Scientist: The target is an acyl carrier protein from Streptomyces: MSTPAPKFQDRMLQLLAEQLDLDAEELRPEQTFRELGVDSLALVELVVAVENDLDLEFPAELDGVSRESTLGEACSALEALAVPGRTPAGPAGGEARVEG

The starting design is a nanobody: QVQLVESGGGSVQAGGSLRLSCAASGNTDNVFAMGWFRQGPGKEREGVASINLLRGSTYYTDSVKGRFTISQDNAKNTIYLQMNSLKPEDTAMYFCAGARRALPGGLKEKHFDYWGRGTQVTVSS

A model of the two together, with the target as the first chain:
């Protein structure tokens, strides 16, 4: 069994705190998303923010992550589901020609 | 909107007891904490007690521990503050407050989103 790396958990909690307009020190891994007032849309927003900040990709279905999850449980689940998700630098539009 | 209505305030002799009630109405589904704040004459408003409505966890400021008890009746969207062994320094306007987020520590005014109009408690010597 693995626990989330400290850097992963710290960044996820930091992103969540920013989303909720809180200080990160006001969040605890034992809290649930429900008691923090995070609805399903806000939870998806967090997942997208984590993908972008950490350059990761998550599957469309996030088994083990819900409003009823604790922050620690969700962090462990997301870290276990994460795949390095690099997109190529820049679009192909850096080519010398533009075609209609 | 959430509306909070306090009741149960009044005057009492030192050593006496009062029970405050706060009923919440409106869009209460997303209220996850409630609590009591008080403001004495010429003083800043301070947290007194709060409760996480989902877990039942309670928080108290030190000066009321052992004398005051916060409780909830979820079926009525109501919290109570049982105030025993009242002292003249407990004299204040008591405000009910509600929060969209239940946070640890539970007594910081900035974390509460909804406020009642207050009920006066006066404790005479």
């Amino acid at each position: 069994m693995s626990t989330p790396a400290p850097k992963f958990q710290d960044r996820m909690l930091q992103l969540l705190a920013e989303q909720l307009d809180l200080d990160a020190e006001e969040l605890r891994p034992e809290q649930t998303f429900r008691e923090l007032g995070v609805d399903s849309l806000a939870l998806v927003e967090l997942v997208v923010a984590v993908e972008n900040d950490l350059d990761l990709e998550f599957p469309a279905e996030l088994d083990g992550v819900s409003r009823e999850s604790t922050l620690g449980e969700a962090c462990s689940a997301l870290e276990a589901l994460a795949v390095p998700g690099r997109t190529p630098a820049g679009p192909a539009g850096g080519e010398a020609r533009v075609e209609g | 909107q959430v509306q909070l209505v306090e009741s149960g305030g009044g005057s009492v002799q030192a050593g006496g007891s009062l029970r405050l009630s706060c009923a919440a109405s409106g869009n209460t589904d997303n209220v996850f904490a409630m609590g009591w704040f008080r403001q004495g004459p010429g003083k800043e408003r301070e947290g007194v007690a709060s409760i996480n409505l989902l877990r039942g966890s309670t928080y108290y400021t030190d000066s009321v521990k052992g004398r005051f008890t916060i409780s909830q009746d979820n079926a009525k969207n109501t919290i109570y503050l049982q105030m025993n062994s009242l002292k003249p320094e407990d004299t204040a306007m008591y405000f009910c407050a509600g929060a969209r987020r239940a946070l640890p520590g539970g007594l910081k005014e900035k974390h509460f989103d909804y406020w009642g109009r207050g009920t006066q408690v006066t404790v005479s010597s």

How does it sit on the target?

Colleague: The structures, and the direction of every binding change, are computed predictions that no measurement has confirmed. Numbering runs sequentially along each chain, not by an antibody scheme.

The site is largely acidic. The binder's F32 in CDR1 and L54 in CDR2 rest against target R34 and E35, and its R55 in CDR2 forms a salt bridge with that glutamate. In CDR3, residues 101 to 104 cover target L20, L22, R28, Q31, E35 and L36, while binder K108 and H111 engage target E26.

Scientist: The first candidate combines N52->R, R55->K and R101->S. N52 grazes target E35, R55 pairs with it, and R101 lies against target L20 and L36. What do these mutations do to the strength of the complex?

Colleague: They are predicted to weaken it greatly, leaving no reliable binding pose. Two well-connected arginines change at once, so no single mutation can be blamed.

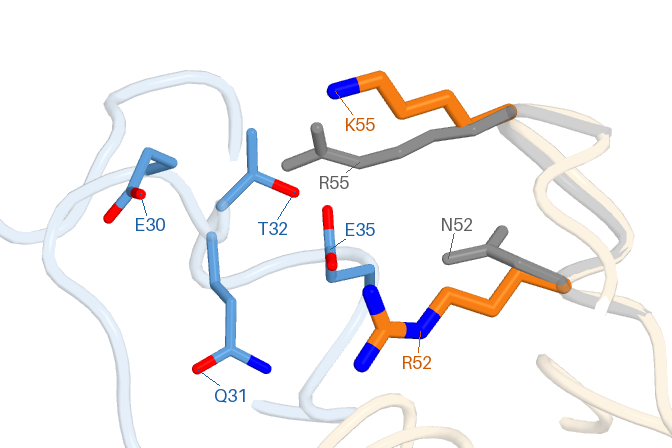
R55->K and N52->R overlaid on the earlier pose near target E30 and E35, with old side chains gray, new ones orange and target residues blue. Each close-up shows one of several predicted models, with close polar atoms joined by dashes; the text follows the consensus of the predictions, so the two can differ.

Scientist: A102 hydrogen-bonds through its backbone to target Q31 and E35, K108 pairs with target E26, and K110 skims target D23 and E26. How do A102->L, K108->L and K110->I together change affinity?

Colleague: They probably lower it sharply, and the model cannot place the binder with confidence. Removing two positive charges beside acidic residues is a plausible cause.

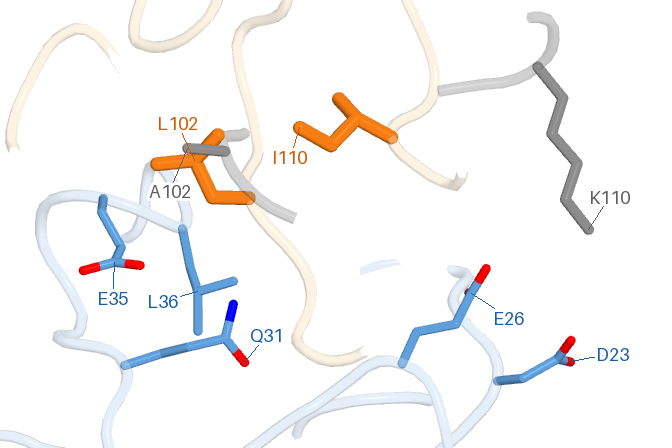
A102->L and K110->I overlaid on the earlier pose near target D23, E26, Q31 and E35.

Scientist: L54 leans on target R34 and E35. Would L54->W be a step backward?

Colleague: Yes, predicted binding worsens greatly, with no dependable pose. The indole may be too bulky here.

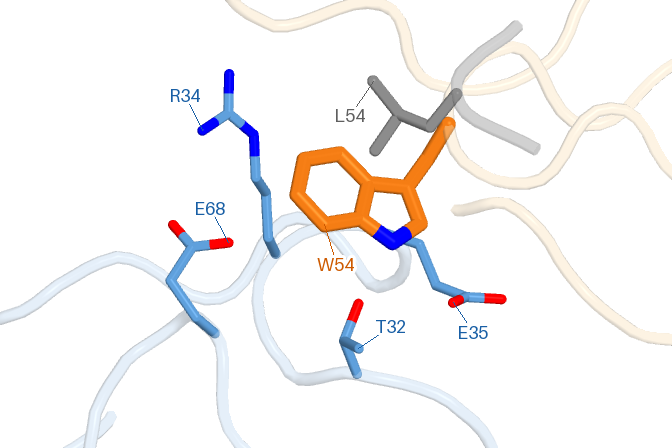
L54->W beside target T32, R34, E35 and E68.

Scientist: Besides its salt bridge, R55 hydrogen-bonds to the backbone of target E30. Would R55->S strengthen the grip?

Colleague: No, the modelled grip weakens and the pose becomes uncertain. Serine probably lacks the reach and charge for those interactions.

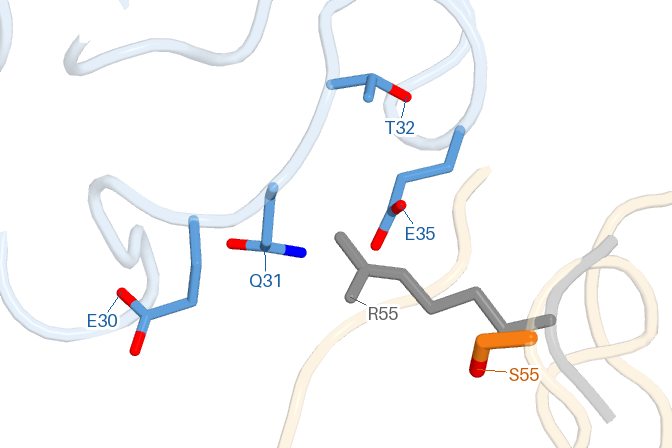
R55->S beside target E30, Q31 and E35.

Scientist: P104 rests against target R28 and Q31. What's the likely effect of P104->Y?

Colleague: A predicted gain in binding, making this the running best. Y104 lies against target E26 and R28 and forms a backbone-to-backbone hydrogen bond with E26. Proline lacks a backbone NH, so supplying one may help, as may the broad ring.

Binder L103 also gains contact with target E26, and binder K108 a salt bridge to target D23. The binder's F32, L54 and H111 lose their packing against target G37, R34 and E26, respectively.

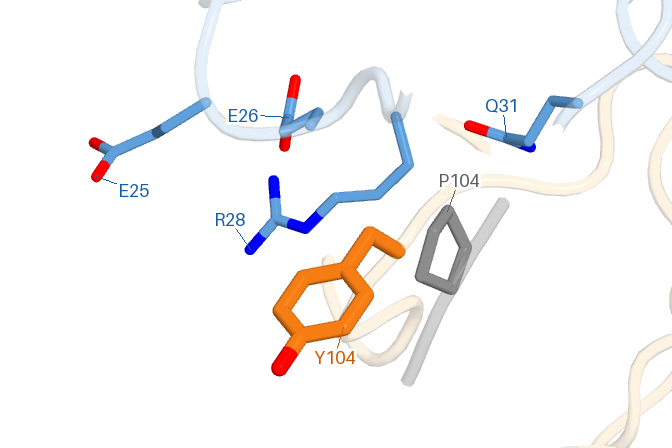
P104->Y beside target E26, R28 and Q31.

Scientist: A99, in CDR3, has no lasting contact with the target. Does the A99->G candidate bind more tightly or more loosely than the running best?

Colleague: More loosely, by prediction, so it is set aside. Glycine makes no steady contact either, and although binder R55 gains packing against target E35, the contacts don't explain the loss.

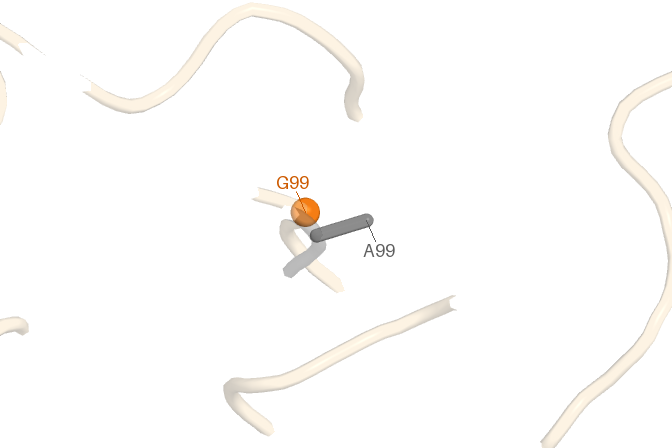
A99->G, with no target residue close enough to draw.

Scientist: Next come F32->Y, N52->G and L54->D. In the running best, F32 touches target R34 and E35, while binder N52 hydrogen-bonds to that glutamate and L54 rests against it. What does this do to the strength of the complex?

Colleague: It strengthens the modelled complex, and all three mutations carry forward. Y32 keeps the same neighbours, G52 has no steady contact, and D54 forms a salt bridge with target R34. That bridge may outweigh both the repulsion from nearby target E35 and the loss of binder R55's hydrogen bond to target E30, but the credit cannot be divided.

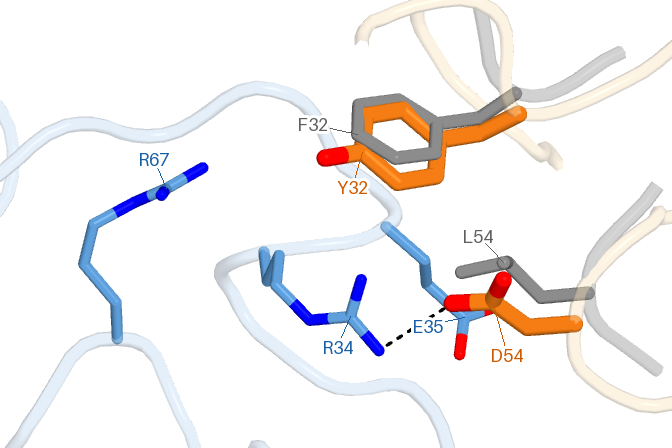
F32->Y and L54->D beside target R34, E35 and R67.

Scientist: R101 lies against target L20 and L36 and hydrogen-bonds to the latter's backbone. Would R101->L be a step backward?

Colleague: Yes, predicted binding is far worse, with no trustworthy pose. Leucine matches those hydrophobic neighbours, but its shorter side chain cannot hydrogen-bond, which may be the problem.

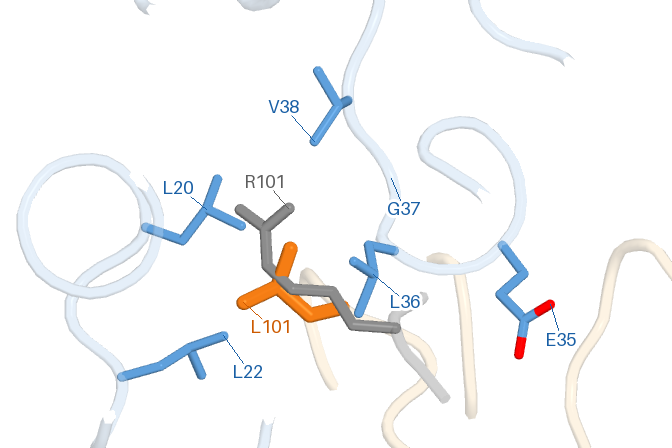
R101->L beside target L20, L22 and L36.

Scientist: Would the polar R101->N, facing the same leucines, strengthen the grip?

Colleague: No, the expected grip is much weaker, and no clear pose emerges. Asparagine can donate a hydrogen bond, but it is uncharged and probably too short.

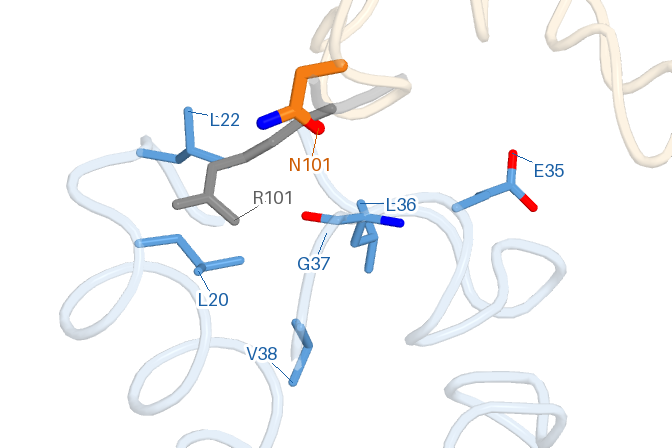
R101->N beside target L20, L36 and G37.

Scientist: Y32 touches target R34 and E35, Y104 meets target E26 and R28, and K108 pairs with target D23 and E26. What's the likely effect of combining Y32->F, Y104->R and K108->S?

Colleague: A large predicted loss in binding, with the placement unresolved. Losing the lysine's salt bridges or putting arginine beside target R28 could each contribute.

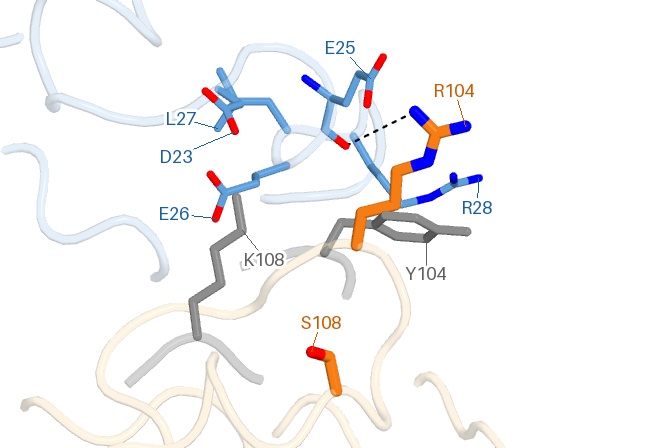
Y104->R and K108->S beside target D23, E26 and R28.

Scientist: A102 makes its backbone bonds to target Q31 and E35 and also nestles against the glutamate. Does A102->F bind more tightly or more loosely than the running best?

Colleague: Neither; it is predicted to bind about as well, and alanine stays. Those contacts all persist, while binder Y32 picks up target G37 and binder K108 loses its bridge to target D23. Bonding through the backbone probably explains why a larger side chain is tolerated.

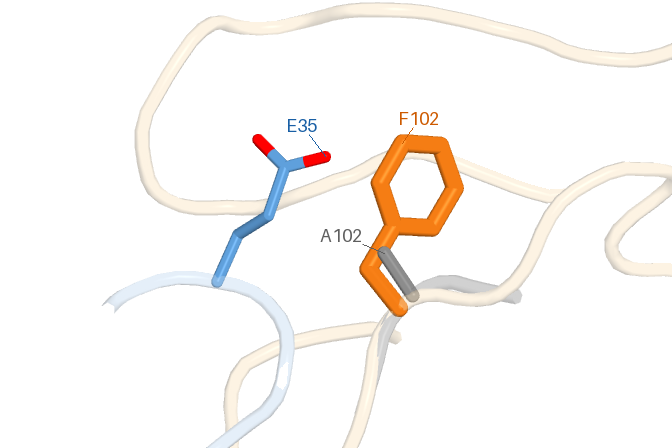
A102->F beside target E35.

Scientist: Back at the arginine lying against target L20 and L36, what does R101->V do to the strength of the complex?

Colleague: It weakens the predicted complex severely, leaving no convincing pose. Taken with leucine and asparagine, this suggests the position needs arginine's combination of a long hydrocarbon stem and a charged, hydrogen-bonding tip.

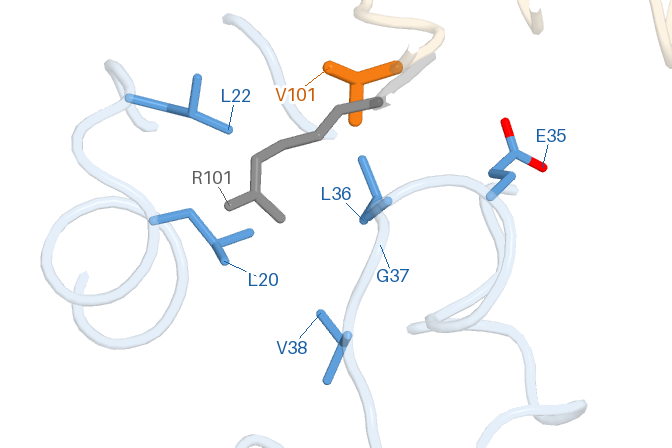
R101->V beside target L20, L36 and V38.

Scientist: A99 still has no steady target contact. How does A99->G change affinity in the present running best?

Colleague: The prediction is that it raises it, and G99 carries forward. Glycine gains no contact, so the interface offers no explanation. The same mutation is unfavourable before Y32, G52 and D54 arrive, so perhaps they alter how CDR3 accommodates extra flexibility.

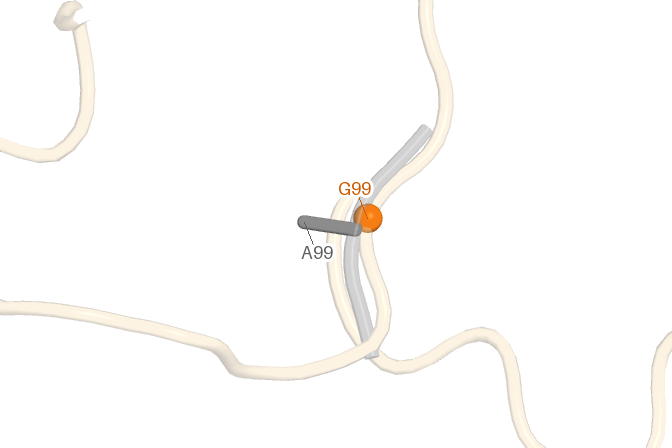
A99->G, with no target residue within drawing distance.

Scientist: R55 now touches target E30 and E35, with a hydrogen bond to the backbone of the first and a salt bridge to the second. Would R55->D be a step backward?

Colleague: Yes, computed binding worsens greatly, and the pose is in doubt. Aspartate probably repels both glutamates, where serine merely removes an attraction.

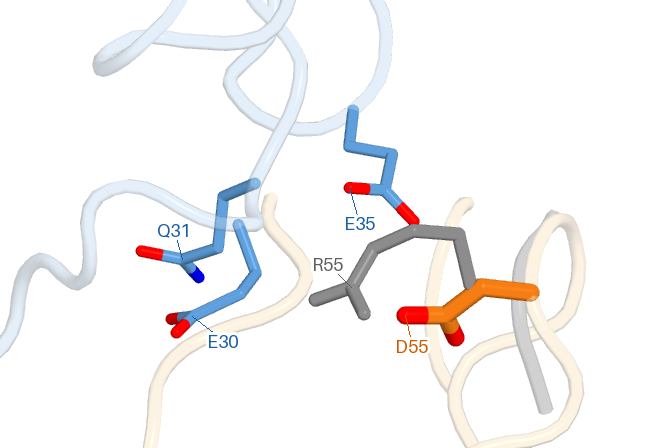
R55->D beside target E30, Q31 and E35.

Scientist: L103 sits against target L22 and E26. Would L103->M strengthen the grip?

Colleague: No, the predicted grip is far weaker, with no reliable placement. Methionine is also hydrophobic, so leucine's branched shape may matter, though there are no new contacts to check that against.

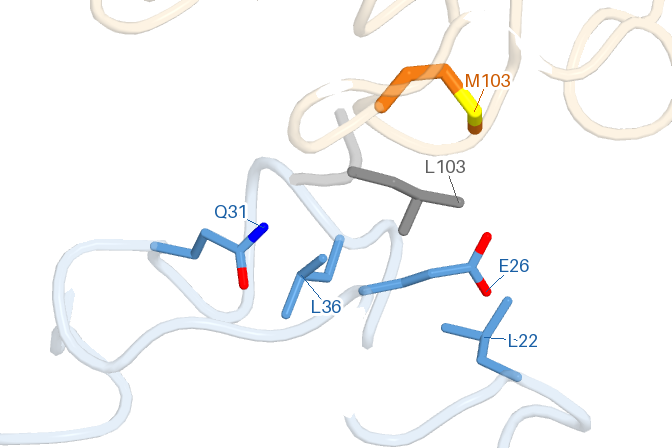
L103->M overlaid on the earlier pose near target L22, E26, Q31 and L36.

Scientist: Y32 contacts target R34 and E35, R101 target L20 and L36, and Y104 target E26 and R28. What's the likely effect of Y32->Q, R101->S and Y104->M together?

Colleague: A heavy loss in predicted binding, without a credible pose. Losing R101 might suffice, judging by its single mutations, but two aromatic rings disappear too.

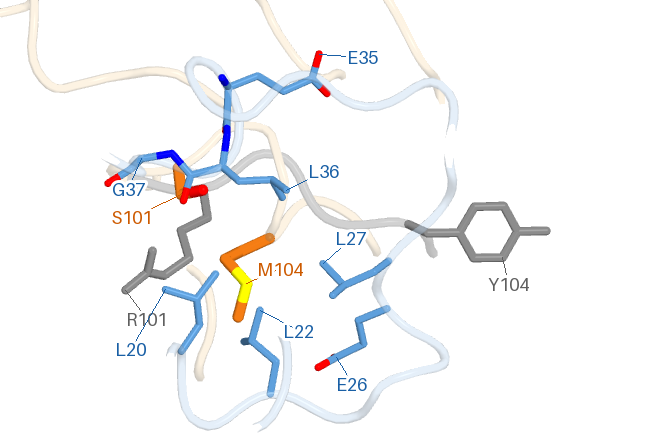
Y104->M and R101->S overlaid on the earlier pose near target L20, E26 and L36.

Scientist: Y32->F, D54->L and Y104->P restore starting residues in place of those same tyrosines and the aspartate paired with target R34. Is binding tighter or looser than in the running best?

Colleague: Much looser, by prediction, and the pose is unsettled. Giving up both the salt bridge and the backbone bond to target E26 is a likely reason.

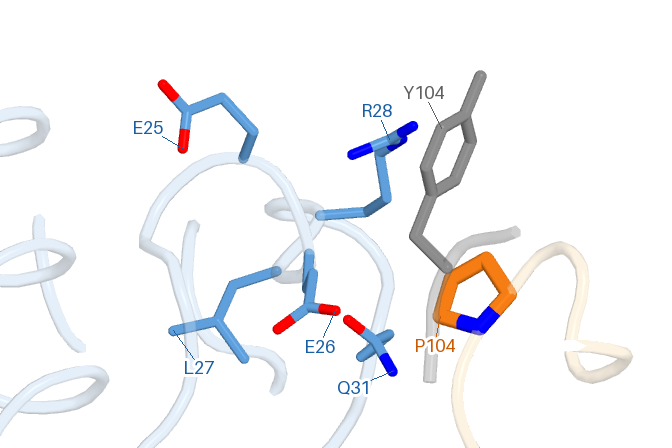
Y104->P beside target E26, R28 and Q31.

Scientist: D54 pairs with target R34, R55 holds target E30 and E35, and Y104 bonds to target E26. What do D54->L, R55->K and Y104->P do to the strength of the complex?

Colleague: They weaken it greatly in the model. L54 touches target R34 and E35 without a salt bridge, and P104 returns to target R28 and Q31 without the backbone bond. K55 keeps arginine's hydrogen bond and salt bridge but not its packing against target E30. Binder Y32 gains target G37, while binder L103 and K108 lose target E26 and D23, respectively. The missing polar bonds may explain the drop, though lysine cannot be cleared.

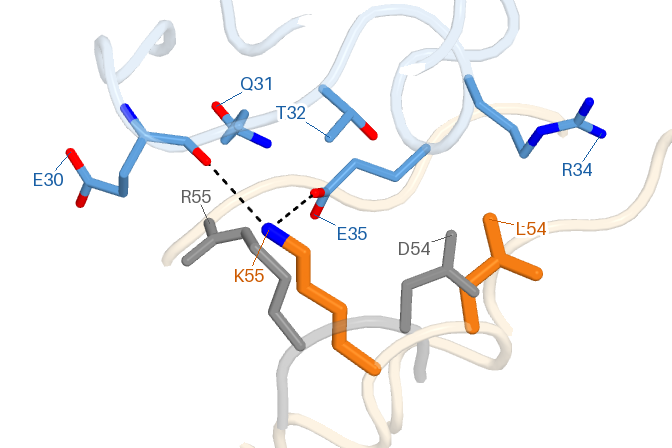
R55->K and D54->L beside target E30, R34 and E35.

Scientist: Which design comes out best overall?

Colleague: The one carrying F32->Y, N52->G, L54->D, A99->G and P104->Y. It is predicted to bind far better than the start, with a confidently modelled interface. Its sequence is: QVQLVESGGGSVQAGGSLRLSCAASGNTDNVYAMGWFRQGPGKEREGVASIGLDRGSTYYTDSVKGRFTISQDNAKNTIYLQMNSLKPEDTAMYFCAGGRRALYGGLKEKHFDYWGRGTQVTVSS

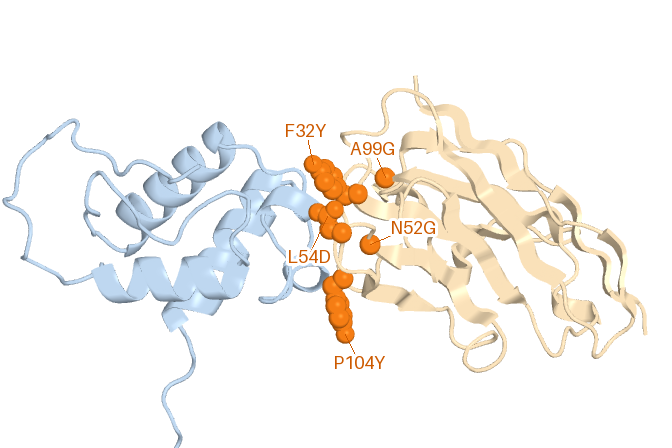
The whole final complex, with the target pale blue, the binder pale orange and side chains that differ from the start as orange spheres.

Scientist: What does this target want from a binder?

Colleague: The predictions favor positive charge facing its acidic residues: binder R55 at target E30 and E35, and binder K108 at target D23 and E26, although K108 only ever changes alongside other positions. In CDR3 they favor arginine at 101 and leucine at 103 against the target's leucines, then tyrosine over proline at 104, offering a ring and a backbone bond. Position 102 works mainly through its backbone and accepts alanine or phenylalanine.

Around target R34, they favor binder Y32, G52 and D54 as a set, with the aspartate supplying the opposite charge. Glycine at 99 helps predicted binding only with that set present.

They argue against shortening R101, putting serine or aspartate at 55, tryptophan at 54 or methionine at 103, and assuming that a mutation behaves alike in every background.